# Nanobody design against a Cyclobacteriaceae 4'-phosphopantetheinyl transferase superfamily protein

The target was a 4'-phosphopantetheinyl transferase superfamily protein from Cyclobacteriaceae, possibly a single domain of it. The binder was a 122-residue nanobody (VHH). All structures and binding outcomes described here were computed, and none was measured.

Target sequence: MKSFIGTDIESIERFQRLWTKKPHLLEKLFFSSELEKAKSSNHSAKHLTGLWCAKEAVLKAFAPVLELEVTLIEITKNPKGYPEAIIHHSEISSINYHLSISISHTGEMATATALVQILR

Starting nanobody: QVQLQESGGGLVQAGGSLRLSCAASGNISSKATMGWYRQAPGKERELVAGIVEGDRTFYADSVKGRFTISRDNAKNTVYLQMNSLKPEDTAVYYCAVRNYRYGVSYLEFDYWGQGTQVTVSS

Predicted starting complex, target first:
């Protein structure tokens, strides 16, 4: 079994500006499921920044095995509330993997870590 | 409940083109993920092309630059334009739609068409 890790950190203020001034750009970066959850949260920009960090972390973690496109990574939650991802890539079903994602925030920054375990 | 009907398959000479269509009945969100799969005899079904909400697309390496997926939300239809066809493209082509997603880390489609045969002769 091989394991790969990715991480990302982003300013919440950057996504606050997008949320406020350029909402159509957010539709190009996020899936509607992600935007709907952000709209229902107490802090939409904070939530979206965390999701973006998760996409970037997943992309980086997968880089040794697949070249992903960040806007084709959809962050979801499993029934227990943990983040997961749907990866839109033609070859994803041919890879036996486990993906773990964690998202954290401060008042100014969001970060995420992704671990990909390739199973044989 | 969604039903999918493919059309546009047939016999074509190598180097030729075909356009597949997949008409959906029932309630399909304009935000659904739609895809085309193919299966050659004795082979596993493989994802050829996909289109997600906002018309972002992805393709198998074997078809990049030759195939183009698109959709018409007003007609509830997804298309696959297949150019520069090769004998290796011979397969049954299936349309698939994912309207619903639940809690797992993989791409999974909920509804499938019956398939349309594409045969590319040398």
């Amino acid at each position: 079994m091989k394991s790969f890790i990715g991480t990302d950190i982003e300013s919440i203020e950057r996504f606050q500006r997008l949320w406020t001034k350029k909402p159509h750009l957010l539709e190009k970066l996020f899936f509607s499921s992600e935007l709907e959850k952000a709209k229902s949260s107490n802090h939409s920009a904070k939530h979206l920044t965390g999701l973006w960090c998760a996409k970037e972390a997943v992309l980086k973690a997968f880089a040794p095995v697949l070249e992903l496109e960040v806007t084709l990574i959809e962050i979801t939650k499993n029934p227990k509330g943990y983040p997961e991802a749907i990866i839109h890539h033609s070859e994803i079903s041919s890879i036996n993997y486990h993906l773990s994602i964690s998202i954290s925030h401060t008042g100014e920054m969001a970060t995420a870590t992704a671990l990909v375990q390739i199973l044989r | 409940q969604v039903q999918l009907q493919e059309s546009g398959g047939g016999l074509v000479q190598a180097g030729g083109s075909l356009r597949l269509s997949c008409a959906a009945s029932g309630n399909i969100s304009s935000k659904a993920t739609m895809g085309w799969y193919r299966q050659a005899p004795g082979k596993e079904r493989e994802l050829v092309a996909g289109i997600v909400e906002g018309d972002r697309t992805f393709y198998a390496d074997s078809v990049k630059g030759r195939f183009t997926i698109s959709r018409d939300n007003a007609k509830n239809t997804v298309y696959l334009q297949m150019n520069s066809l090769k004998p290796e493209d011979t397969a049954v082509y299936y349309c698939a739609v994912r309207n619903y997603r639940y809690g797992v880390s993989y791409l999974e489609f909920d509804y499938w068409g019956q398939g349309t045969q594409v045969t590319v002769s040398s």

Residues are numbered sequentially along each chain, without an antibody numbering scheme. The starting site combined the target's loop residues F31, T71, L72 and H88 to S90 with helical K28 and S32 and strand residue I86. The nanobody met it through CDR2, along with K31 in CDR1, L47 in the framework and L107 in CDR3. Each round tested changes to the parent, meaning the best design at that point.

## Round 1: L107I

L107I had a predicted affinity similar to the parent's. Leucine at this CDR3 position had packed against target I86, whereas isoleucine only grazed it. Binder V52 also lost contact with target L72, and binder F58 with target S90. Moving the branch closer to the backbone preserved hydrophobicity, and the thinner packing carried no evident cost. The parent kept L107.

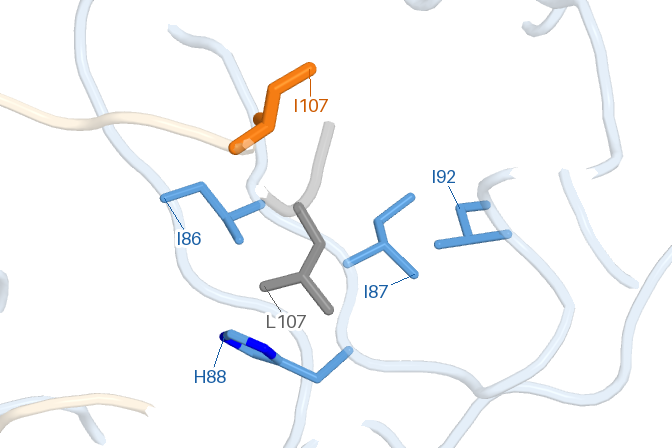
L107I is shown near target I86, H88 and I92, with the old side chain in gray, the new one in orange and target residues in blue. Here and below, any dashes link polar atoms that lie close in one sampled model; the text follows the consensus of the predictions, so the two can differ.

## Round 2: F58E/G103P

The F58E/G103P variant was predicted to bind far worse, and it could not be placed reliably on the target. In the parent, F58 in CDR2 lay against target L72, H88, H89 and S90, while G103 in CDR3 brushed target K77. Glutamate replaced a broad aromatic surface with a charge, and proline restricted a flexible backbone position. Either could have been responsible, and both were discarded.

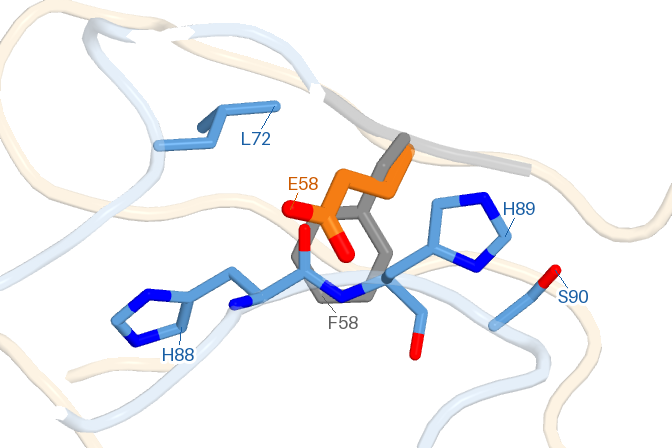
F58E is shown with target L72, H88, H89 and S90, with the variant laid onto the parent's pose.

## Round 3: G103A/V104I

Under G103A/V104I, predicted affinity fell sharply, and no dependable binding pose emerged. These CDR3 residues had made only glancing contacts, G103 with target K77 and V104 with target T76 and I86. Each change added just one carbon, so the loop may have had little room there or needed glycine's backbone freedom. Their effects could not be separated, and neither was kept.

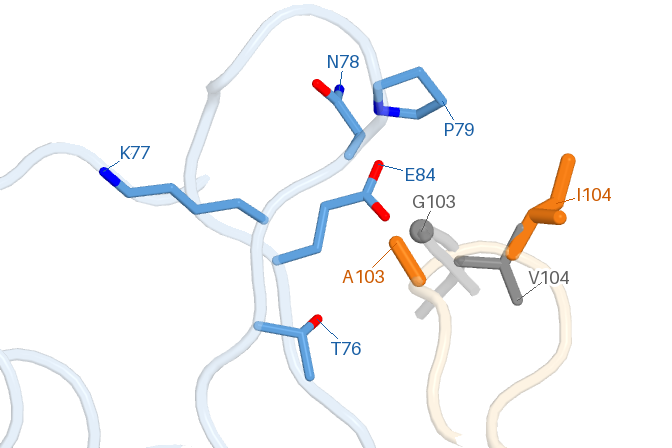
G103A/V104I is overlaid on the parent's pose beside target T76, K77, N78, P79 and E84.

## Round 4: S105N/Y106S

S105N/Y106S was computed to bind better. In CDR3, S105 had only skimmed target E84 and A85, whereas the longer asparagine packed against E84, a plausible polar partner for its amide. Y106 had lightly touched target I86, and its serine replacement made no consistent contact. Binder V52 lost its packing with target L72. The gain could have come from the asparagine, from removing a bulky ring, or from both. The pair entered the parent together.

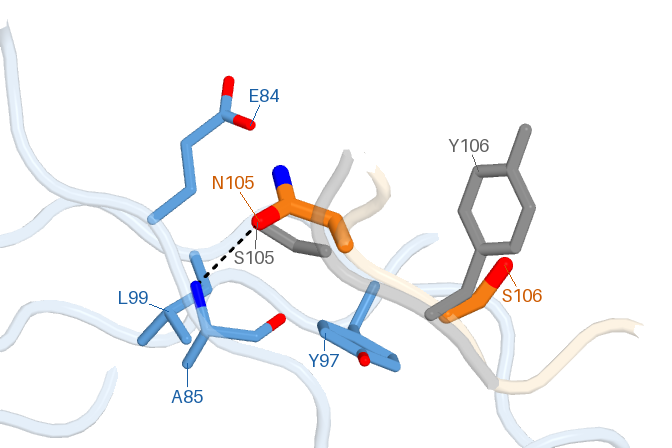
S105N/Y106S is shown with target E84, A85, Y97 and L99.

## Round 5: F58G

F58G looked like a large step backward in the prediction, leaving the binder without a trustworthy pose. Glycine removed the CDR2 ring that had covered target L72, H88, H89 and S90 and made the backbone more flexible. With this position changed alone, the result suggested that phenylalanine's packing was central to the interface. F58 stayed.

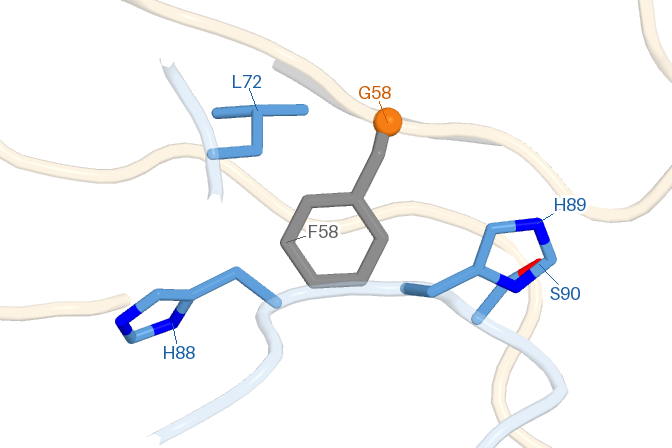
F58G is shown with target L72, H88, H89 and S90.

## Round 6: R56K/N105R

For predicted binding, R56K/N105R was detrimental. R56 in CDR2 had packed against target F31 and hydrogen-bonded to the backbone of target T71. Lysine kept the charge but traded those contacts for packing on target L72. In CDR3, R105 gave up asparagine's contact with target E84 and instead packed against target E74, forming a salt bridge. That bridge evidently did not offset what was lost, although the cost could not be assigned to either change. Both were dropped.

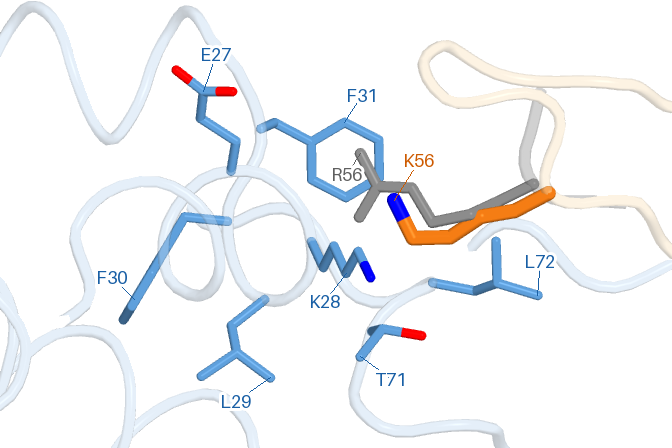
R56K is shown among target E27 to F31, T71 and L72.

## Round 7: V52N

V52N had a much lower predicted affinity than the parent, and its placement on the target was uncertain. The CDR2 valine had rested against target F31 and H88. Asparagine is similar in size but polar, and it probably suited those ring faces poorly because its amide needs hydrogen-bond partners when shielded from water. V52 was retained.

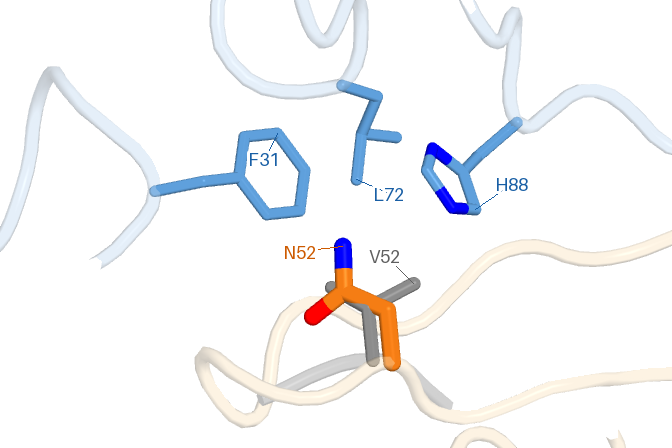
V52N is laid onto the parent's pose next to target F31, L72 and H88.

## Round 8: Y100R

The Y100R variant was predicted to bind the target better. Y100 in CDR3 had made only marginal contact with target S33, and arginine found no lasting partner. The differences appeared elsewhere: binder R101 formed a salt bridge with target E74, and binder V52 regained its packing on target L72. The benefit was therefore probably indirect, perhaps through a shift in the loop. R100 was carried forward.

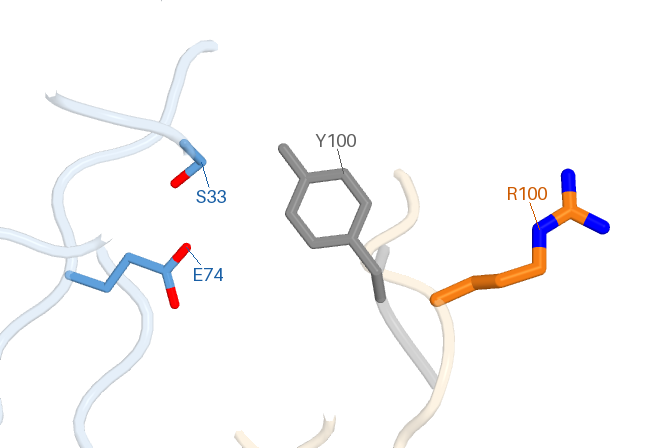
Y100R is shown with target S33 and E74.

## Round 9: R56Y

Under R56Y, computed affinity dropped steeply, with no well-defined complex. The parent's CDR2 arginine had hydrogen-bonded to the backbone of target T71. Tyrosine can also donate a hydrogen bond, but its rigid, neutral ring probably could not reproduce arginine's reach and geometry. The change was rejected.

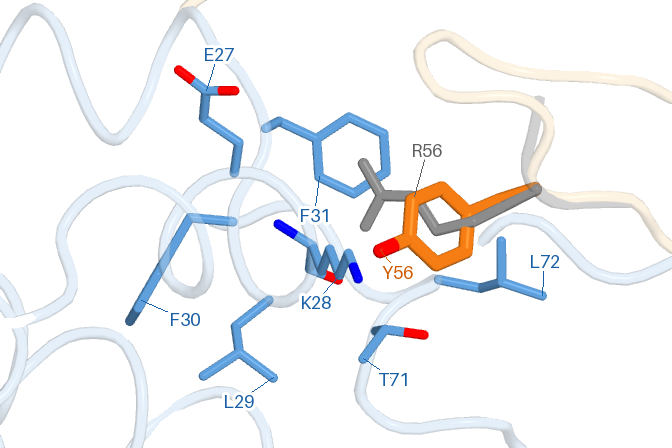
R56Y is superimposed on the parent's pose near target E27 to F31, T71 and L72.

## Round 10: F58P

F58P was expected to bind far worse, and its pose was unresolved. Proline is largely nonpolar, but its small ring was unlikely to span target L72 and H88 to S90 as phenylalanine had. It could also have distorted the backbone beside binder Y59, whose main chain hydrogen-bonded to target S90 in the starting design. As with glycine, losing the aromatic surface was a plausible cause, and F58 remained.

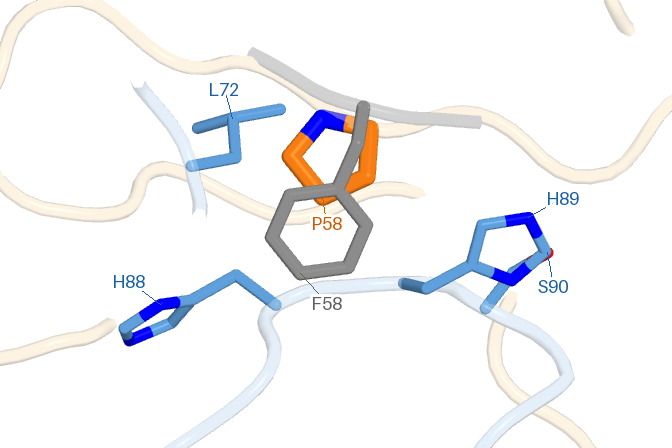
F58P is placed on the parent's pose with target L72, H88, H89 and S90.

## Round 11: V104G

V104G looked like an improvement in predicted binding. The CDR3 valine had no persistent target contact in this parent, whereas glycine made a backbone hydrogen bond to target T76. Binder Y102 gained packing on target S33 and a hydrogen bond to target E36, and binder L107 gained packing on target I86. A salt bridge between binder K31 and target E36 was lost. Removing the branched side chain apparently let CDR3 settle closer to the target. G104 joined the parent.

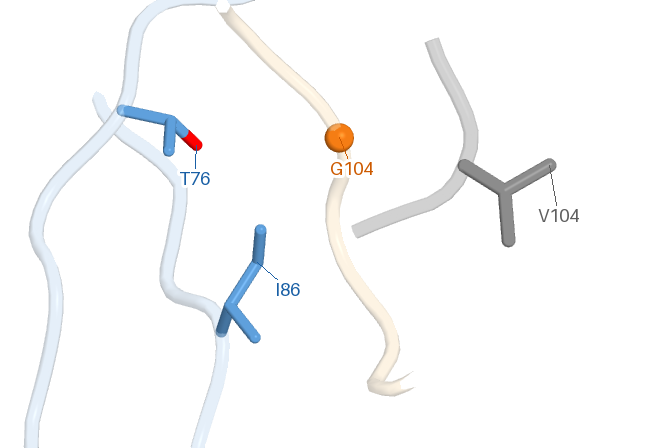
V104G is shown beside target T76 and I86.

## Round 12: R56F

For predicted binding, R56F was strongly detrimental, and no credible pose was found. R56 in this parent hydrogen-bonded to the backbone of target K28 and T71, which a phenylalanine side chain cannot do. Together with the tyrosine and lysine variants, this suggested that the site favored arginine's long, multi-donor side chain, though lysine was never tested alone. R56 was kept.

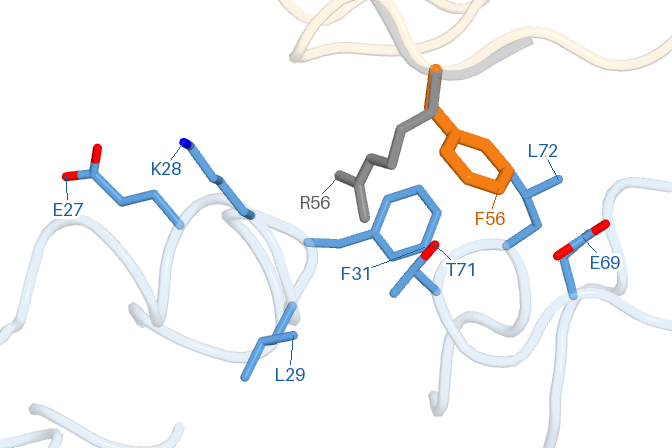
R56F is overlaid on the parent's pose near target K28, F31, E69, T71 and L72.

## Round 13: G104D

G104D had a far lower computed affinity and no reliable bound position. Glycine's backbone had hydrogen-bonded to target T76, and a side chain may have obstructed that close approach. Since valine had still allowed a defined pose in earlier parents, aspartate's negative charge near hydrophobic target I86 may have added a further penalty. The parent kept G104.

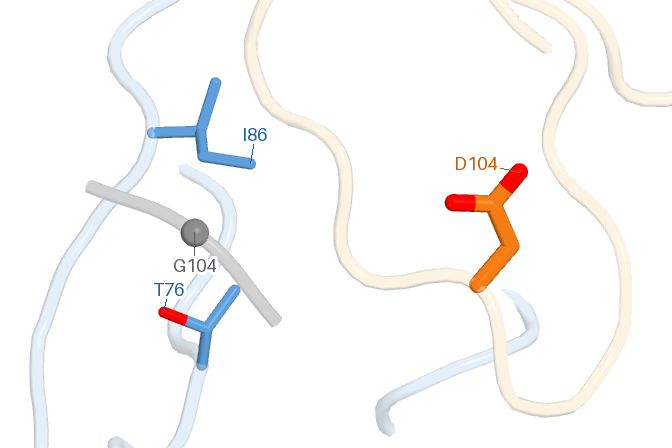
G104D is laid onto the parent's pose beside target T76 and I86.

## Round 14: T57G

The T57G variant was predicted to bind worse. Threonine and glycine at this CDR2 position both just brushed target L72. Elsewhere, binder T33 gained a hydrogen bond to target H88, while binder Y102 lost its packing on target S33. These contacts did not clearly explain the decline. Glycine may have loosened the backbone between binder R56 and F58, and it was not adopted.

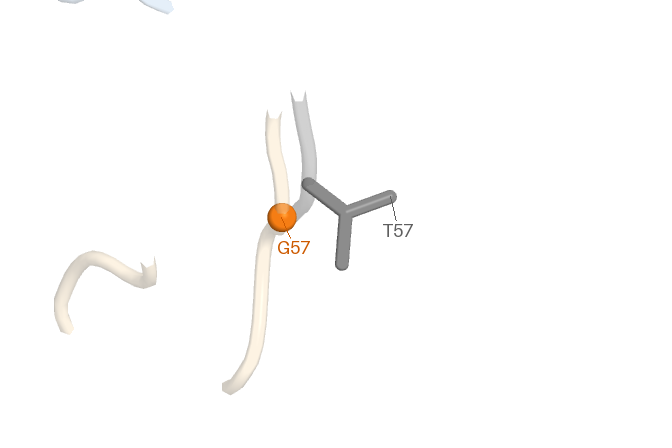
T57G is shown in close-up, with no target residue near enough to be drawn.

## Round 15: E53K

Under E53K, predicted affinity fell greatly, and the binder's placement became unreliable. E53 in CDR2 had packed against target F31 and S32 and hydrogen-bonded to both the side chain and backbone of S32. Lysine reversed the charge and replaced hydrogen-bond acceptors with a donor, probably breaking that arrangement. E53 was retained.

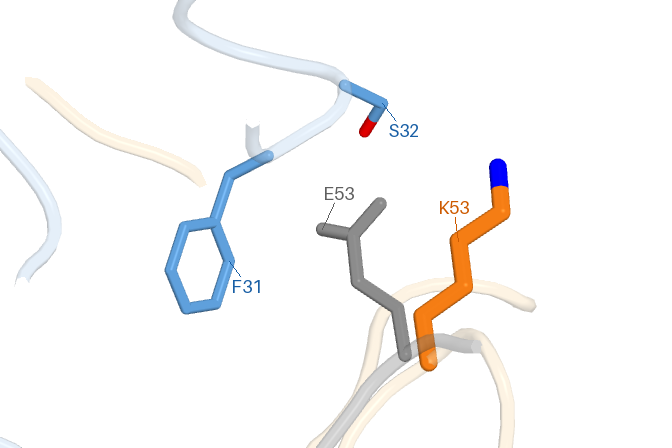
E53K is superimposed on the parent's pose with target F31 and S32.

## The final design

The best design overall came from round 11 and carried Y100R/V104G/S105N/Y106S, all in CDR3. It was predicted to bind far better than the starting nanobody, and its interface was modelled with confidence.

Final nanobody: QVQLQESGGGLVQAGGSLRLSCAASGNISSKATMGWYRQAPGKERELVAGIVEGDRTFYADSVKGRFTISRDNAKNTVYLQMNSLKPEDTAVYYCAVRNRRYGGNSLEFDYWGQGTQVTVSS

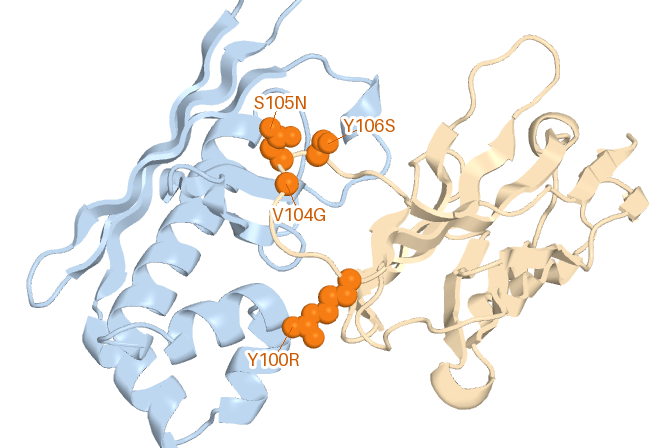
The whole final complex is shown with the target in pale blue, the binder in pale orange and the side chains that differ from the start as orange spheres.

## What the target wants from a binder

The predictions favored keeping the CDR2 core intact. That meant a small hydrophobic V52 against target F31, L72 and H88, and an aromatic F58 across target L72 and H88 to S90. It also meant an acceptor, E53, at target S32, and an arginine, R56, reaching the backbone of target K28 and T71. Binder K31 at target S32, and binder L47 and Y59 at target S90, completed this surface but were never varied.

In CDR3, the predictions favored glycine at 104, with its backbone bonded to target T76. The final loop also placed Y102 at target S33 and E36, N105 in a hydrogen bond with target E84, and hydrophobic L107 against target I86, H88 and I92. R100 appeared to help indirectly, while N105 and S106 were supported only as a pair.

The changes to avoid, by these predictions, were a polar amide at binder position 52, a positive charge at 53, aromatics at 56, glycine at 57, loss of the aromatic ring at 58 and aspartate at 104. Replacing G103 also warranted caution, although it was only tried alongside other changes.